# Reshaping a nanobody interface on VapC5

The target was VapC5, a ribonuclease from Nocardia. Its site combined two helical stretches, adjoining loops and a short piece of strand, with hydrophobic side chains lying among several glutamates. The structures and outcomes described here were computed rather than measured, and real binding may differ.

Target sequence: MTEPDNSFRHQAGLLDTCVCIDLPLIEEAALPIELRISTVTLAELGLGTAMAATAEELAIRTERLLEFEHAFDALPFSSTAARRFTSMSKLVVAAKRNPKPRRMDLMIAAIASANDLPLFTRNPDDFKGLEALLTVVAV

Starting nanobody: QVQLVETGGGLVQPGGSLRLSCTASGFIFRSYLFTWYRQAPGKQRELVAVIILNNGNTNYTDSVRGRFTISRDNTKNMVYLQMNSLKPEDTAVYYCNVYGNDSWGQGTQVTVSS

Structure prediction before any mutation:
Amino acid sequence: MTEPDNSFRHQAGLLDTCVCIDLPLIEEAALPIELRISTVTLAELGLGTAMAATAEELAIRTERLLEFEHAFDALPFSSTAARRFTSMSKLVVAAKRNPKPRRMDLMIAAIASANDLPLFTRNPDDFKGLEALLTVVAV
Amino acid sequence: QVQLVETGGGLVQPGGSLRLSCTASGFIFRSYLFTWYRQAPGKQRELVAVIILNNGNTNYTDSVRGRFTISRDNTKNMVYLQMNSLKPEDTAVYYCNVYGNDSWGQGTQVTVSS
């Protein structure tokens, strides 16, 4: 137990892909007690293996993917997540922003919202304007 | 960085048991993934078992599921691999590591032979 007082930590939370990659750099006290990931994060990690430029990069990225696949029961992009994704996309467009370049990030956010989980991210500005649907925790 | 020391390997007969220990010194965050790997001569290193130190959740590659158990001792910062019902194909050097660390220990040799 690193923290005896639960009032400062979320009981569970969904990690975005950047948090998963940077996990060794993040203090435990900044993370939720129960770590969750999404199948979209597994897809992004898998894309990283396909995009590797060297044998060393491929080995590192493949080990990362396998570790996360084995460690977590990843949350899927469900029908409920698809409806949350639509609502979030409408908010982004209403704010005069284009949701297309950040489709994968919005899908992760939609999964978090569909499961009533806070989203843990290194890039909270990417989710600005979604507060009605999503709790965002910067790490 | 993190220093990893694997112990507990040895020679056993098929069907026997061994318990491997992994000591990680340096920084151990409770959110770290601790993974046991193994490498047989001429083969790539392969994942065997993983534990999330924060909550104790575990998983295994299919070839060891039901025979191997990864566990931790919260009081000693140690991670274990209990290996039961050992088979000749389990023969390998076993390594532990933590996610994000690219420095490997020397490993511990497990040899299963009749």

Numbering is sequential along each chain, with no antibody scheme applied. In the starting model, the nanobody's framework residues Y37, R45 and L47 lay against the target helix that runs from E63 through A71. CDR2 covered the end of that helix, while Y99 of CDR3 reached between it and the target's C20 to P24 stretch. Each design was made from the running best, initially this nanobody.

## The two helical stretches

Next to the running best, the N59T design was predicted to bind worse. In CDR2, N59 had rested against target H70 and hydrogen-bonded to its backbone. Threonine did both too, so the local contacts did not explain the result. The cost may have arisen nearby, where binder V50 lost touch with H70 and binder N55 lost its hydrogen bond to target E34.

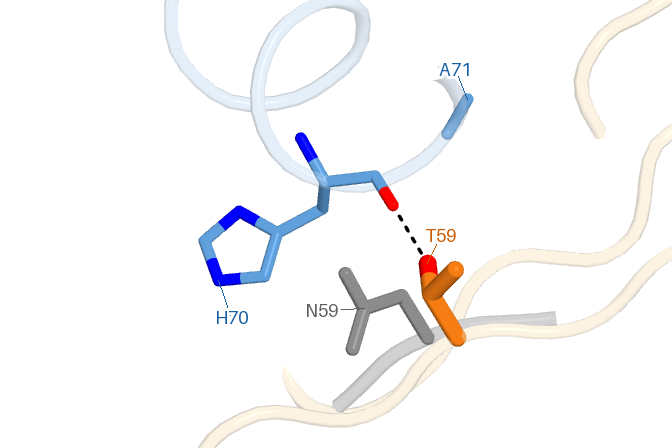
N59T beside target H70 and A71, with the old side chain in gray, the new one in orange and target residues in blue. Dashes in these pictures mark polar contacts in a single prediction; the text follows the consensus of the predictions, so the two can differ.

When L33P/I52L was introduced, predicted binding was greatly weakened. Binder L33 in CDR1 had packed against target F68 and F72, and I52 in CDR2 against A71 and F72, but the variant could not be placed reliably. Proline removes a backbone NH and restricts the chain, so it may have distorted CDR1, although it was not tested alone.

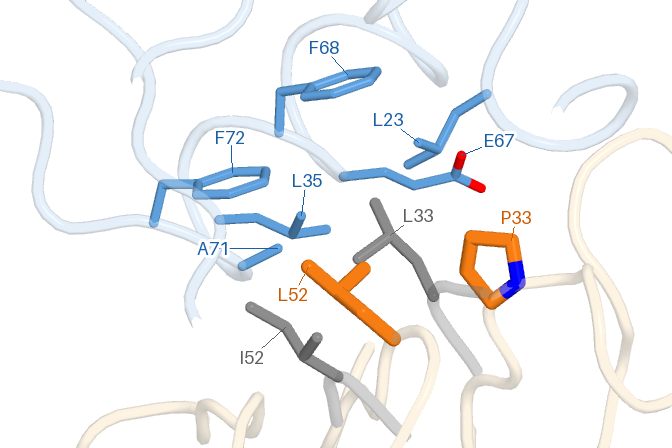
L33P/I52L with target L23, L35, E67, F68, A71 and F72.

Engineered into the running best, S31L/Y99R loosened modelled binding severely, leaving no convincing pose. Binder S31 had made no consistent contact. Y99, however, had hydrogen-bonded to target R64 and the backbone of C20 and I21 while nestling among L23, P24, R64 and F68. Replacing that ring with a positive charge beside R64 was the likelier problem, though the swaps were not separated.

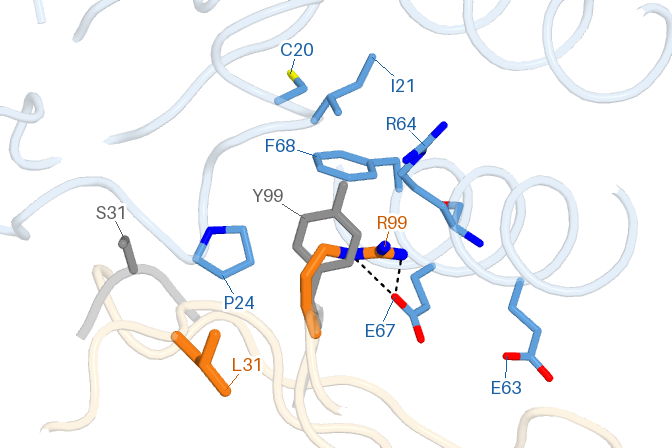
S31L/Y99R with target C20, I21, P24, R64 and F68.

Compared with the running best, the L33I/I52L design was predicted to bind better, and it was carried forward. Binder I33 kept target F68 and exchanged F72 for A71, while L52 still covered A71 and F72. Binder Y32 also gained contact with target L35, and Y37 with E63. Both swaps merely moved a branch point, suggesting a better fit of shape to this hydrophobic patch. Neither earned the credit alone, but the result cast more suspicion on the earlier proline.

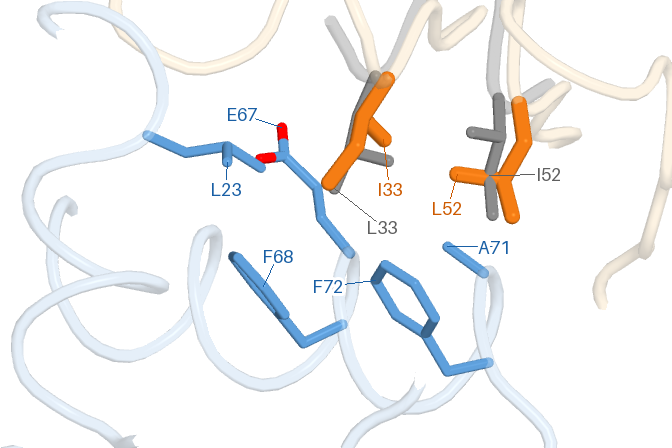
L33I/I52L with target L23, E67, F68, A71 and F72.

When V50A was introduced into this new running best, predicted binding fell sharply. The CDR2 valine had leaned on target H70 and A71, whereas alanine only grazed H70. Binder N57 gained a hydrogen bond to the A71 backbone, but R30 lost its packing against target P24, Y37 its packing against E67, and Y32 its bond to the E28 backbone. Removing two methyl groups seemed to unsettle the whole interface.

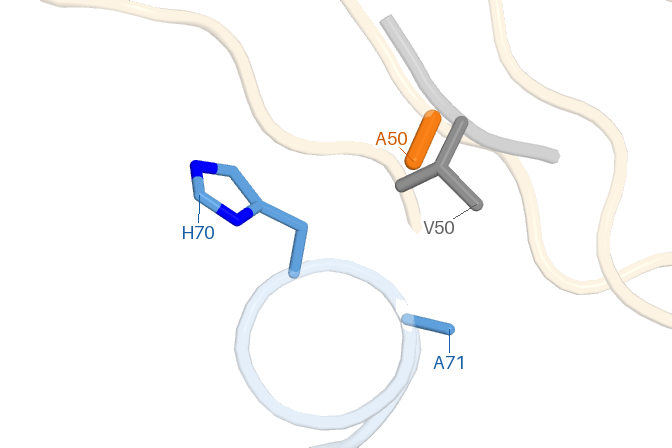
V50A beside target H70 and A71.

Built into the running best, T35D/L52F greatly loosened computed binding, and no dependable pose emerged. Binder T35 had just brushed target E67, so aspartate probably brought two negative charges together. Phenylalanine may also have crowded target A71 and F72, where leucine had fitted.

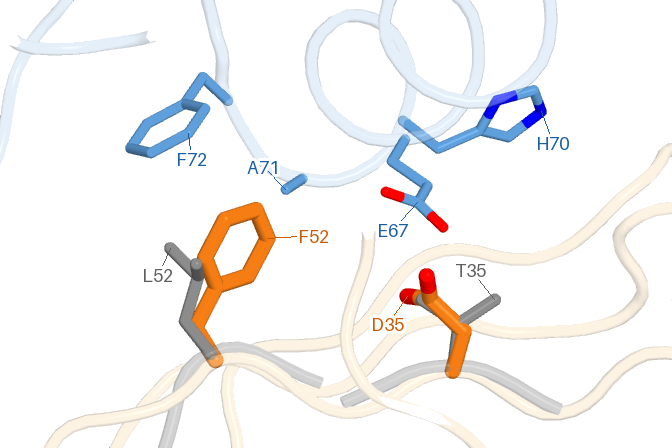
T35D/L52F laid onto the earlier design's pose, with target E67, H70, A71 and F72.

## CDR1 and the target surface around P24

Set against the running best, the Y32L design was expected to bind about equally well. The tyrosine had touched target L23, E28, L31 and L35 and hydrogen-bonded to the backbone of I26 and E28. Leucine kept only L23 and L35, and binder R30 slipped off target P24. Hydrophobic contact perhaps supplied most of this position's value, since interface hydrogen bonds largely replace bonds to water. Y32 was retained.

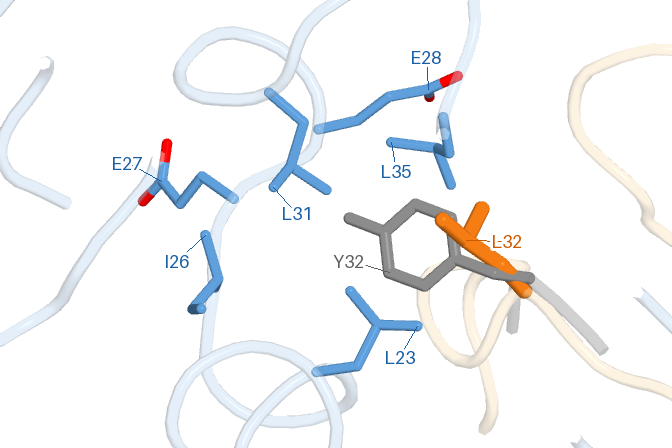
Y32L with target L23, I26, E27, E28, L31 and L35.

With I33L/T35E introduced, predicted binding was much weaker. Binder I33 had sat on target F68 and A71, but the variant had no trustworthy pose to compare. Leucine had been accommodated at 33 in the starting nanobody, so suspicion fell on glutamate, another acid placed near target E67.

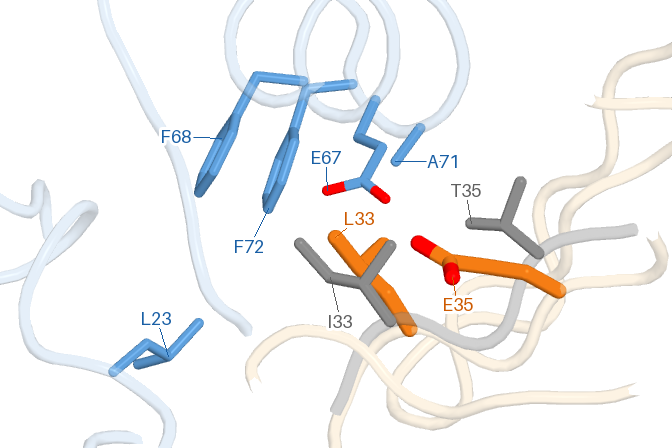
I33L/T35E with target L23, E67, F68, A71 and F72.

Engineered into the running best, R30L/N59H loosened modelled binding markedly. Binder R30 had lain across target P24 and L25, while leucine only skimmed L23 and P24. Histidine at 59 preserved the packing and backbone hydrogen bond with target H70, although binder Y37 lost its packing against E67. Either the shorter reach at 30 or the extra bulk at 59 could have been responsible.

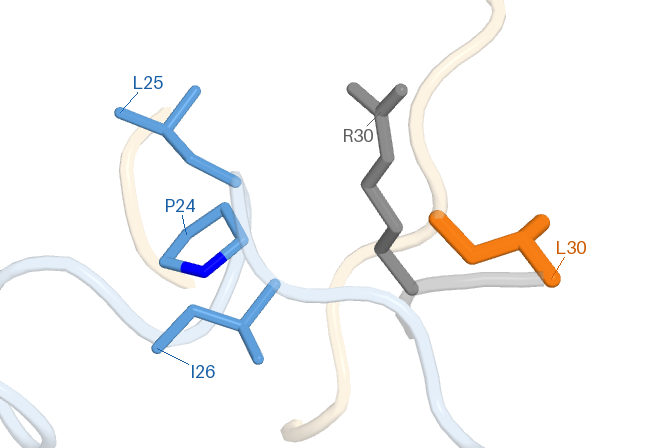
R30L beside target P24, L25 and I26.

Next to the running best, the R30Y design was predicted to bind better, and it took over. Tyrosine extended the packing from target P24 and L25 to I26 and E27, and its backbone hydrogen-bonded to the backbone of P24. Binder Y32 lost contact with target L35, apparently an affordable price. A broad, flat ring probably suited this stretch better than a flexible arginine.

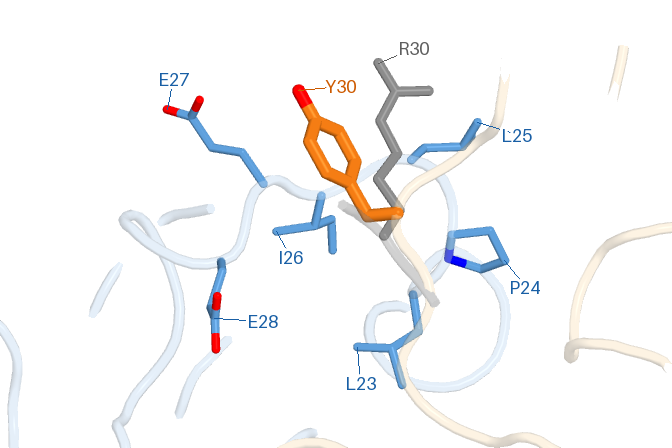
R30Y along target L23 to E28.

## The E27 loop and the L35 strand

When F29L/N54V was introduced, predicted binding improved, and both swaps were kept. Binder residue 29 touched target P24 before and after. In CDR2, N54 had hydrogen-bonded to the backbone of target I33, whereas valine packed against target L35. Binder T35 also settled against target E67. Covering an exposed leucine may have been worth more than the hydrogen bond, but neither swap was isolated.

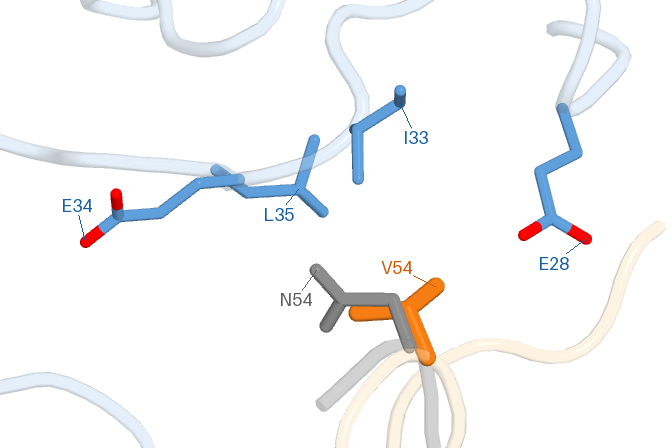
N54V with target E28, I33, E34 and L35.

Put into that running best, L29F/Y30R loosened computed binding. The restored phenylalanine made no steady contact where leucine had met target P24. Arginine formed a salt bridge with target E27 but gave up the tyrosine's backbone hydrogen bond and its packing from P24 to E27. The charge pair apparently did not repay those losses.

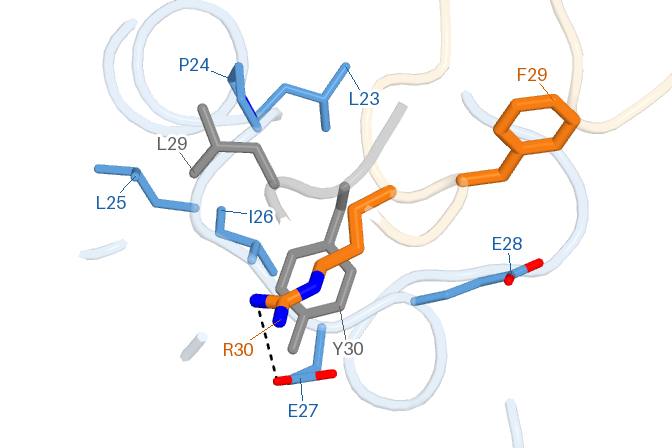
L29F/Y30R along target L23 to E28.

Compared with the running best, the Y30F design was predicted to bind about as well. Phenylalanine reproduced the packing from target P24 to E27 and the backbone bond to P24. This suggested that the ring mattered and the hydroxyl added little. Y30 stayed.

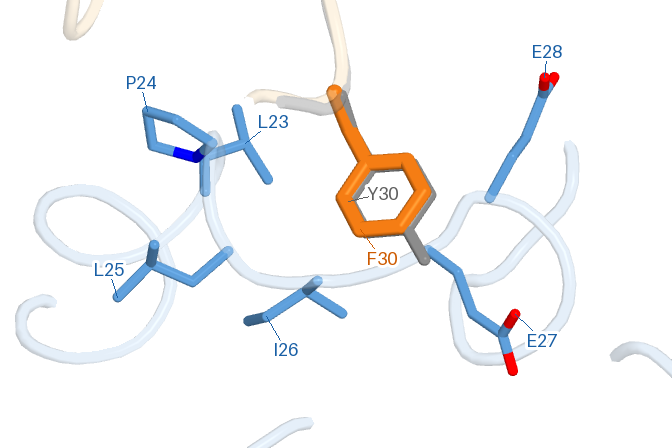
Y30F along target L23 to E28.

When Y30R/V54N was introduced, expected binding weakened. Arginine traded the ring's broad contact for packing and a salt bridge at target E27 alone. Asparagine regained its bond to the backbone of target I33 but left L35. Binder L29 also came off target P24, and T35 off E67. Polar contacts again seemed a poor exchange for packing, though each swap's share was unknown.

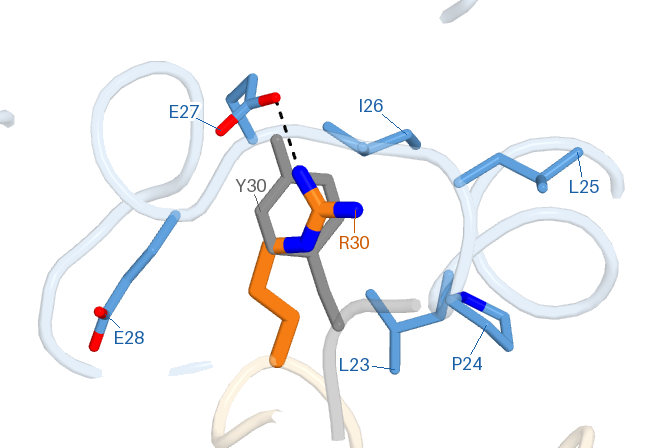
Y30R along target L23 to E28.

Engineered into the running best, Y30R/Y32S loosened predicted binding drastically. Arginine left the target's P24 to E27 stretch to pair with E28. Serine held none of Y32's packing against target L23, E28 and L31, nor its bonds to the loop backbone. Binder S31 picked up target L23, while T35 lost E67. Since leucine had been tolerated at 32, serine was plausibly too small and polar, at least with the ring at 30 also gone.

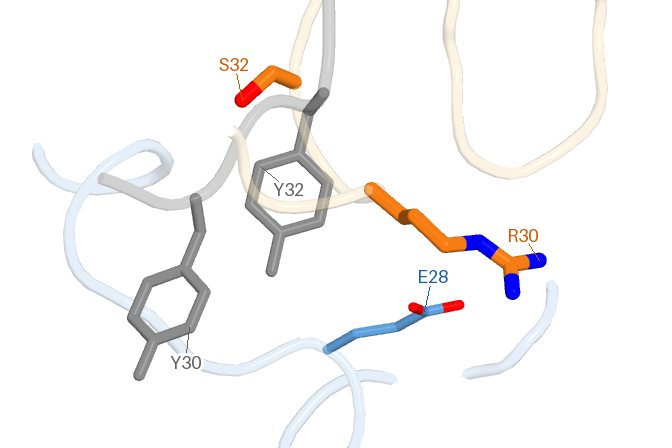
Y30R/Y32S near target E28, with the old binder laid onto the new pose.

## CDR2 against H70, A71 and F72

Next to the running best, the V50I/L52Y design was predicted to bind far worse. Isoleucine kept target H70 and A71 and added E67. Tyrosine, however, abandoned target F72 for L35, which binder V54 no longer touched. The larger ring may have displaced its neighbour, although crowding at 50 could not be excluded.

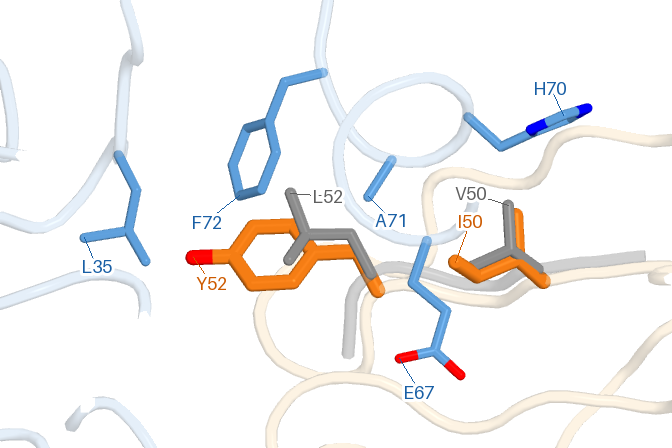
V50I/L52Y with target L35, E67, H70, A71 and F72.

## The whole interface

The best design overall carried F29L/R30Y/L33I/I52L/N54V. It was predicted to bind far better than the starting nanobody, and its interface was modelled with confidence.

Final sequence: QVQLVETGGGLVQPGGSLRLSCTASGFILYSYIFTWYRQAPGKQRELVAVILLVNGNTNYTDSVRGRFTISRDNTKNMVYLQMNSLKPEDTAVYYCNVYGNDSWGQGTQVTVSS

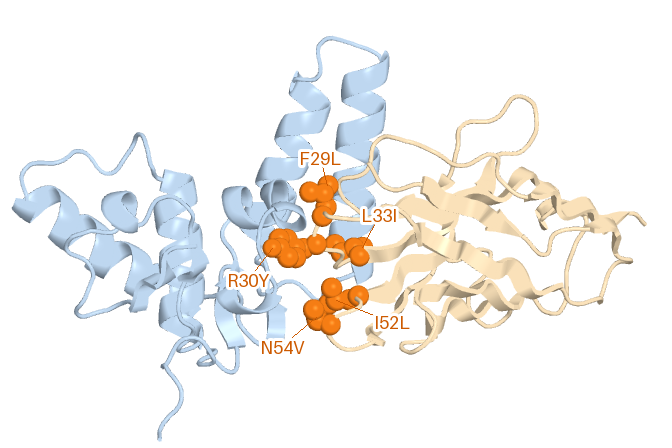
The final complex, with the target in pale blue, the binder in pale orange and side chains that differ from the start as orange spheres.

The predictions favored closely fitted, largely hydrophobic coverage of this site. Along the target's L23 to E28 stretch, that meant an aromatic ring at binder position 30 and a substantial side chain, tyrosine or leucine, at 32. Around target F68 to F72, it meant medium aliphatic side chains: binder V50, with I33 and L52 as a pair. Binder L29 and V54, also favored as a pair, covered target P24 and L35.

Binder Y99 bridged the two helical stretches, and asparagine remained the preferred residue at 59, against target H70. Framework Y37, R45 and L47 kept their contacts along the E63 helix but were never varied.

The predictions argued against shrinking V50 or trading the ring at 30 for a salt bridge. Less certainly, because they appeared only in paired swaps, the binder residues to avoid were acids at 35, proline at 33, serine at 32, aromatics at 52 and arginine at 99.